The target was a DUF4176 domain-containing protein from Clostridia.

Target sequence: MFTGVLPIGSVVLLKNSTKKLMIIGFAQVSANDPDKVYDYVGCVFPEGFIGPDQTFLFDSHQVEKIFAVGYQDEEQMSFKTRVDEALAEIRRKESETQNEKE

Starting minibinder sequence: QRAAEVAAALADPERAKNSVFFMIDGEFYYGDRSRPEELLEELKRLLGDPDRAERLARRMLLIAELLARAGYPAFFIISRR

All structures and binding effects described here were computed, and none was measured.

## Candidate 1

R59Q/Y72E/F76L was made on the starting design, the initial template. Binder R59 had touched target V29 and D35, Y72 target F79 and R82, and F76 target V29. The combination was computed to be strongly unfavorable. No reliable complex emerged, so the cause could not be traced.

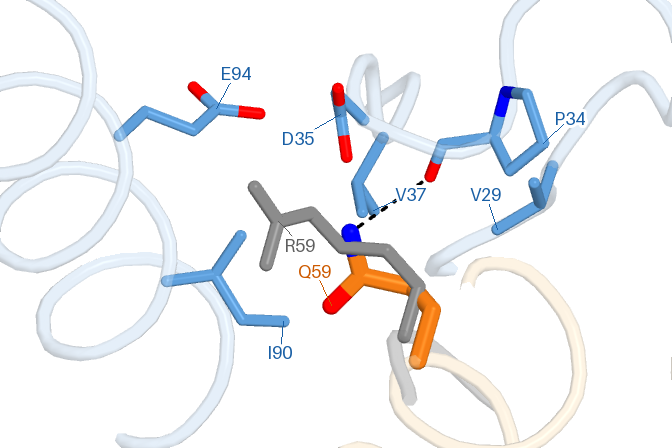
R59Q near target V29 and D35, with the old side chain gray, the new one orange and target residues blue. In every panel, a dashed line is a polar contact in that particular model; the text goes by what most predictions agree on, which may be fewer bonds.

## Candidate 2

R52F/R55Y/Y72F altered residues that had, respectively, hydrogen-bonded to the target A31 backbone, formed a salt bridge with target D35 and rested against target F79 and R82. It underperformed badly in silico. Its placement was uncertain, although losing the arginines' polar interactions may have contributed.

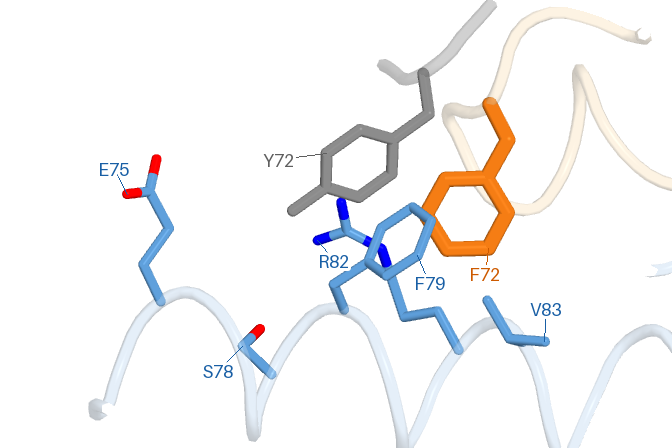
Y72F beside target F79 and R82.

## Candidate 3

In L66M/A70F/F76G, the original leucine had lain against target A86, E89 and I90, the alanine against target R82 and the phenylalanine against target V29. The mutations were predicted to impair binding severely. No dependable structure was obtained; crowding at binder position 70 or a strand loosened by glycine remained conjectures.

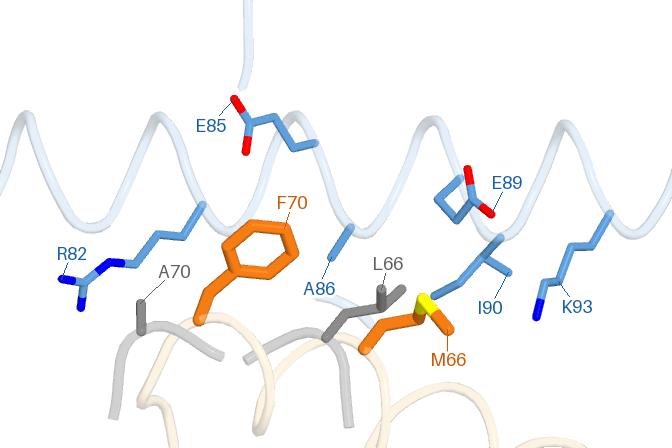
L66M and A70F near target R82, A86 and E89.

## Candidate 4

R52K/L56V/L66R changed the arginine bonded to target A31, a leucine touching target V29, A31 and P34, and another touching target A86, E89 and I90. Predicted binding was essentially unchanged, and the template was kept. V56 retained only target P34, but R66 and R59 gained salt bridges to target E89 and D35, respectively, perhaps offsetting the lost contacts.

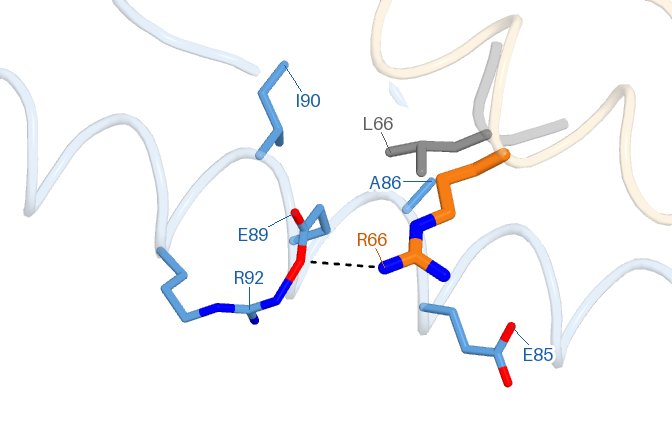
L66R beside target A86, E89 and I90.

## Candidate 5

Before L67F/A70G/R81N, binder L67 touched target V83, A70 touched target R82, and R81 bonded to target N32 and D53. This candidate was predicted to improve binding greatly and became the template.

F67 reached target A27, F79, V83 and A86, suggesting that the ring filled a hydrophobic pocket more fully than leucine. G70 only grazed target R82, and N81 replaced the salt bridge to target D53 with a hydrogen bond. Binder L66 and Y72 also gained hydrogen bonds to the target helix. No mutation was tested alone, so the credit belonged to the set.

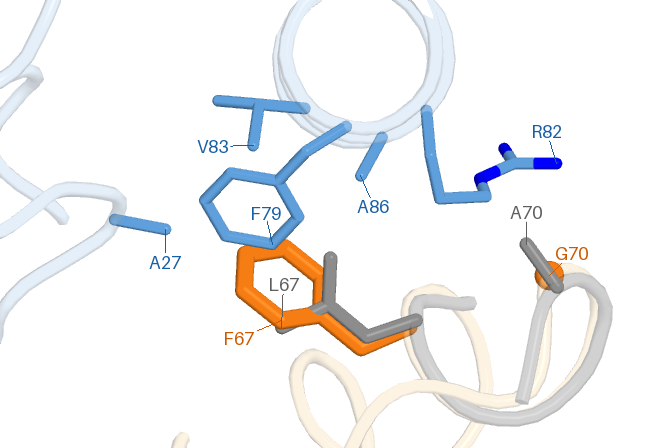
L67F and A70G among target A27, F79, R82, V83 and A86.

## Candidate 6

R58K/R69Q/I77K involved an arginine paired with target D35, another skimming target R82, and a strand isoleucine touching target I24 and Q28. The changes were expected to hurt binding. K58 lost the salt bridge. K77 kept its backbone bond to target Q28 but left I24 for target P52 and T55, where new hydrogen bonds may not have repaid the cost of placing a charge near nonpolar surface.

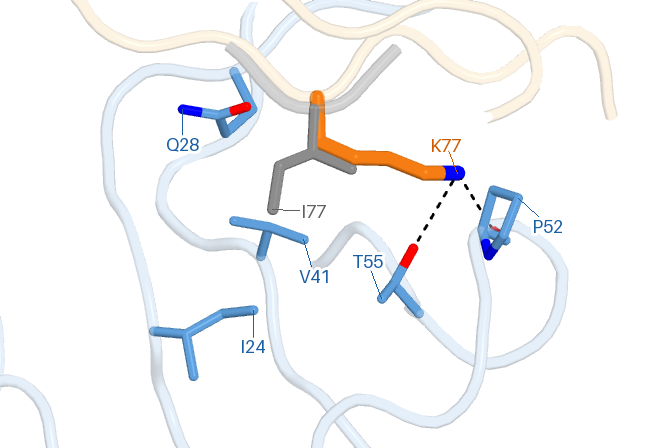
I77K near target I24, Q28, P52 and T55.

## Candidate 7

R52M/F67M/Y72H replaced the arginine bonded to target A31 and both aromatic residues contacting target F79. It underperformed the template in silico. M67 no longer reached target A27 or A86, while M52 and H72 lacked the hydrogen bonds to the target A31 and F79 backbones. Any of these losses could have mattered.

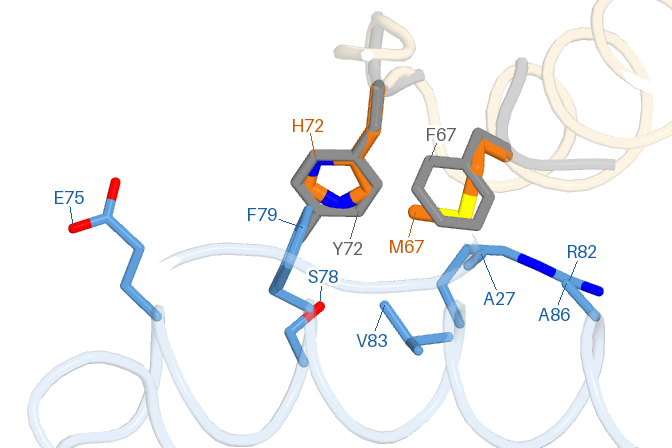
F67M and Y72H around target F79, R82 and V83.

## Candidate 8

The residues mutated in R52I/R59K/Y72V had hydrogen-bonded to the backbones of target A31, D35 and F79, respectively. A large impairment of binding was predicted. Those bonds disappeared, as did the salt bridge from position 59. The unchanged binder F67 also lost target F79, hinting that the disturbance had spread.

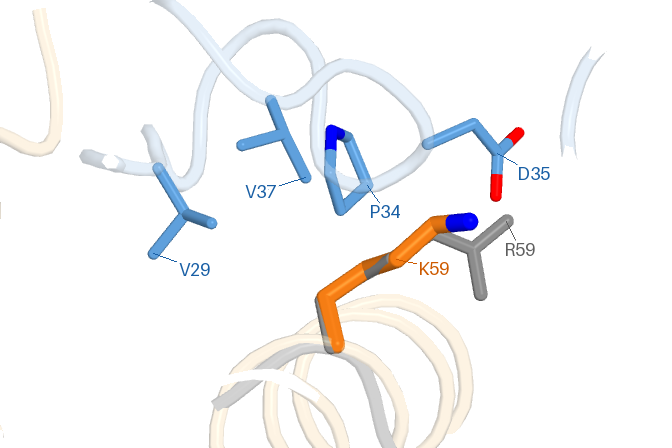
R59K beside target P34, D35 and V37.

## Candidate 9

R52Q/R69K/Y72Q exchanged the arginine at target A31, the arginine brushing target R82 and the tyrosine against target F79 and R82. The result was computed to be highly unfavorable. Q52 preserved its hydrogen bond, whereas Q72 lost both the bond to target F79 and contact with target R82. Since R69 had made little contact, tyrosine loss seemed the likeliest cause.

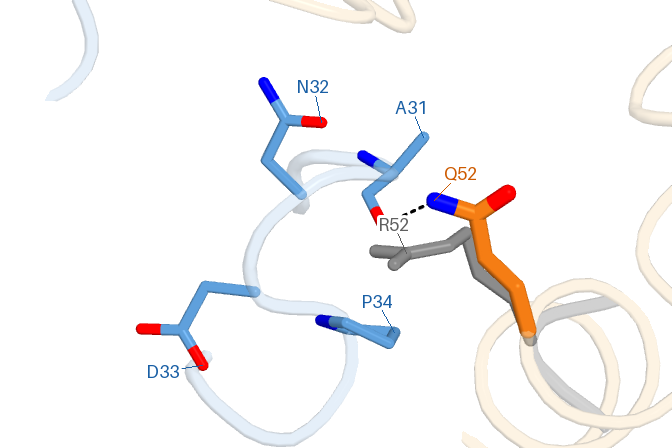
R52Q near target A31 and P34.

## Candidate 10

In E37D/I63V/R80N, the glutamate had no lasting target contact, the isoleucine touched target A27 and V37, and the arginine's backbone bonded to target N32. The candidate performed about as well as the template in silico and was not adopted. V63 kept both partners, suggesting that a smaller branched residue sufficed, while N80 instead lay against target A31.

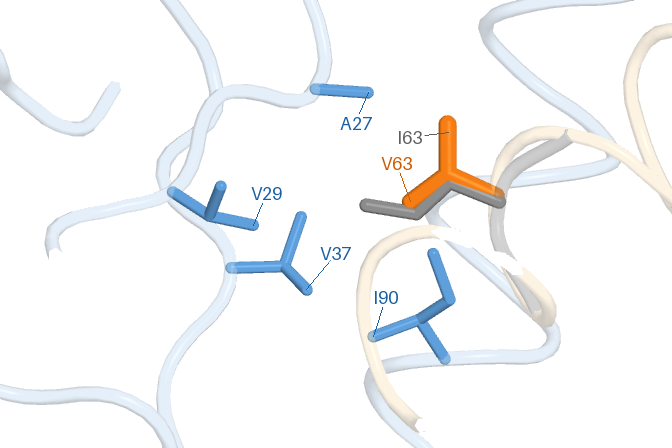
I63V beside target A27 and V37.

## Candidate 11

L47R/L66F/R80M affected a leucine grazing target A31, the leucine along target A86, E89 and I90, and the arginine bonded to target N32. It was expected to hurt binding considerably. R47 gained a hydrogen bond to target A31 as R52 lost its own, and M80 lost the bond to target N32. F66 lost target I90, and neighboring binder L62 and V37-facing I63 also shed target contacts, possibly because the ring displaced their helix.

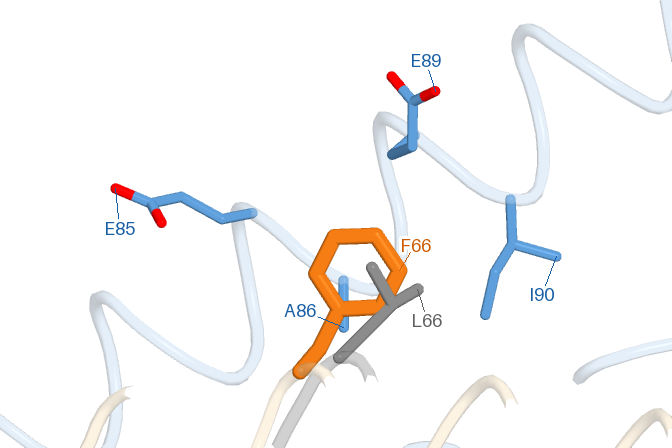
L66F near target A86, E89 and I90.

## Candidate 12

D25E/R55N/R59Y changed a loop aspartate without a steady partner and two arginines salt-bridged to target D35. Binding was predicted to be greatly impaired. The binder could not be placed reliably, but removing positive charge opposite that target aspartate offered a plausible explanation.

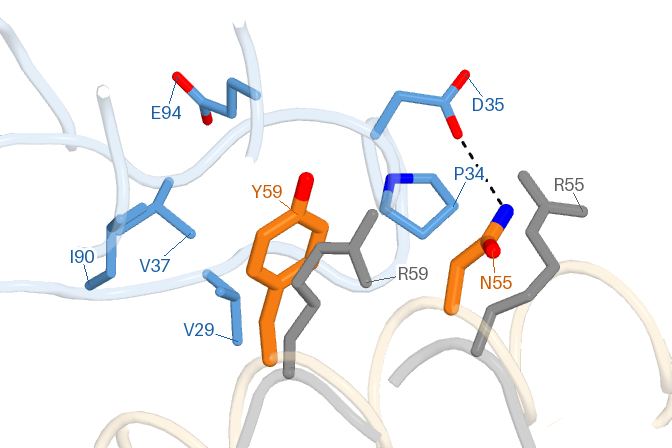
R59Y and R55N around target P34 and D35.

## Candidate 13

Before M23Q/R52K/L66Q, the methionine touched target F49, the arginine bonded to target A31, and the leucine lined the target helix. The set was computed to be unfavorable. Q23 and K52 made only glancing contacts, and Q66 lost target I90 and its backbone bond to target R82. Candidate 4 had tolerated K52 and a similar loss, so Q23 or the lack of a compensating salt bridge at position 66 may have mattered more.

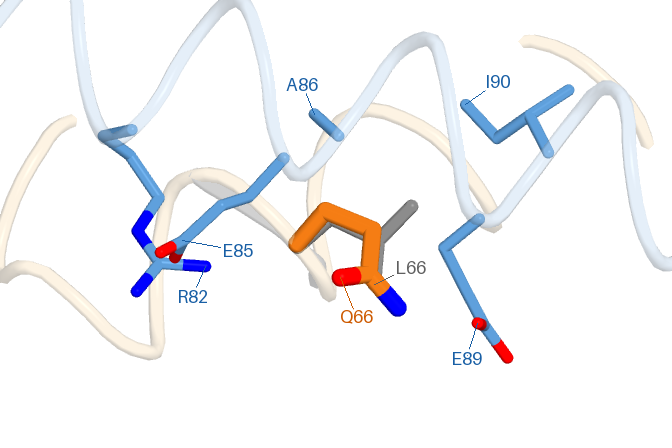
L66Q beside target R82, A86, E89 and I90.

## Candidate 14

Y30M/D32P/I63V combined mutations at two strand positions lacking steady target contact with one facing target A27 and V37. It outperformed the template in silico and replaced it.

M30 and P32 stayed off the interface, and V63 kept the same partners. Binder M23 gained target P52 and R59 gained target V37, although S79 lost its backbone bond to target A31 and D25 approached the like-charged target D53. These contacts did not clearly explain the gain. Because I63V also appeared in the neutral candidate 10, an indirect effect of the strand mutations was plausible.

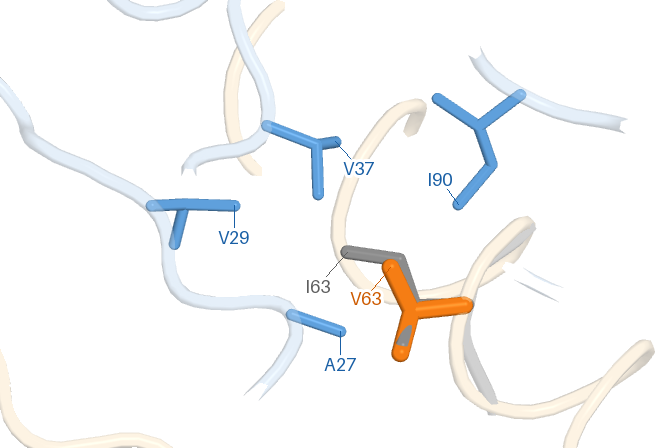
I63V among target A27, V29, V37 and I90.

## Candidate 15

L56I/F67M/R80P altered the leucine against target V29, A31 and P34, the pocket phenylalanine, and an arginine whose backbone now bonded to target D53. The mutations were predicted to impair binding. I56 added target S30, but P80 lost the hydrogen bond, as did neighboring S79. As in candidate 7, M67 missed target A27 and A86, consistent with a preference for the ring.

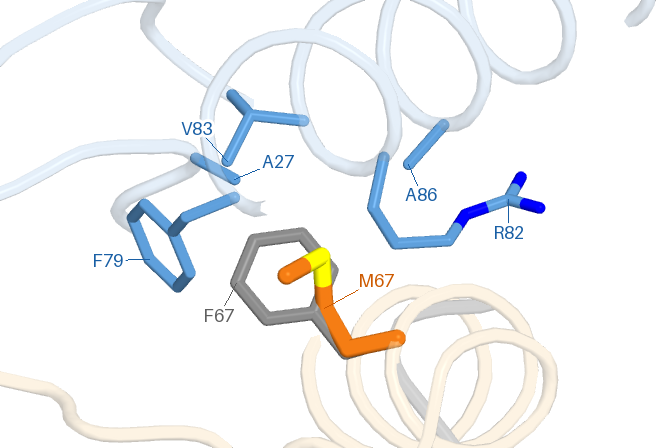
F67M among target A27, F79, V83 and A86.

## Candidate 16

F67T/Y72I/F76N removed the rings contacting the target A27/F79/V83/A86 pocket, target F79 and R82, and target Q28 and V29, respectively. It underperformed by a wide margin in silico. No trustworthy arrangement was found, perhaps because so much hydrophobic surface had gone.

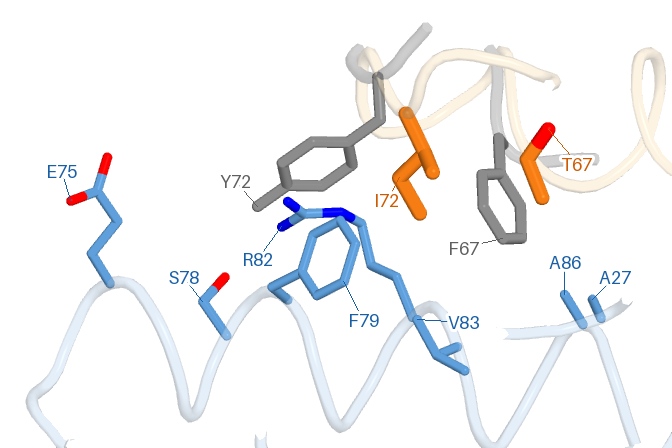
Y72I and F67T near target F79, R82 and V83.

## The final design and the target's preferences

Candidate 14 was the best design, carrying Y30M/D32P/I63V/L67F/A70G/R81N. It far outperformed the starting design in silico, and its interface was modelled with confidence.

Final sequence: QRAAEVAAALADPERAKNSVFFMIDGEFYMGPRSRPEELLEELKRLLGDPDRAERLARRMLLVAELFARGGYPAFFIISRN

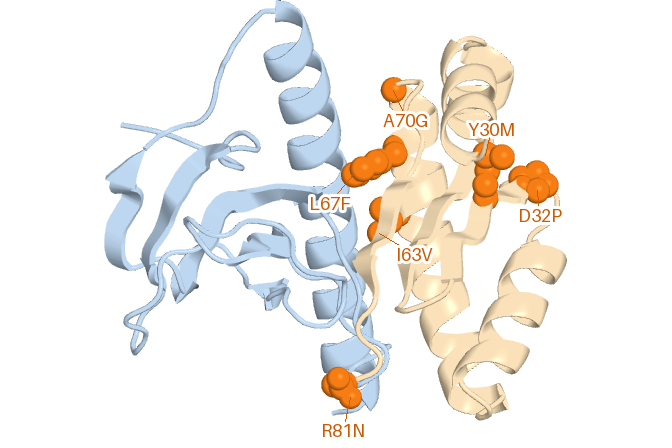
The final complex, with the target pale blue, the binder pale orange and side chains differing from the start as orange spheres.

The predictions favored a binder helix with phenylalanine at 67 against target A27, F79, V83 and A86, followed by a loop tyrosine at 72 bonded to the target F79 backbone. Valine or isoleucine suited position 63, and leucine suited 66, where arginine paired with target E89 was also tolerated. Arginines were favored at 55 and 59 for target D35, while R52 bonded to target A31 but appeared more replaceable. On the sheet, hydrophobic M23, F76 and I77 covered target I24, V29, F49 and P52, and the backbones of binder F75 and I77 held target Q28.

The predictions disfavored every candidate that replaced binder R59, F67, Y72 or F76, as well as those with polar residues at 23 or 77. Because mutations always came in groups, these preferences for individual positions remained inferences.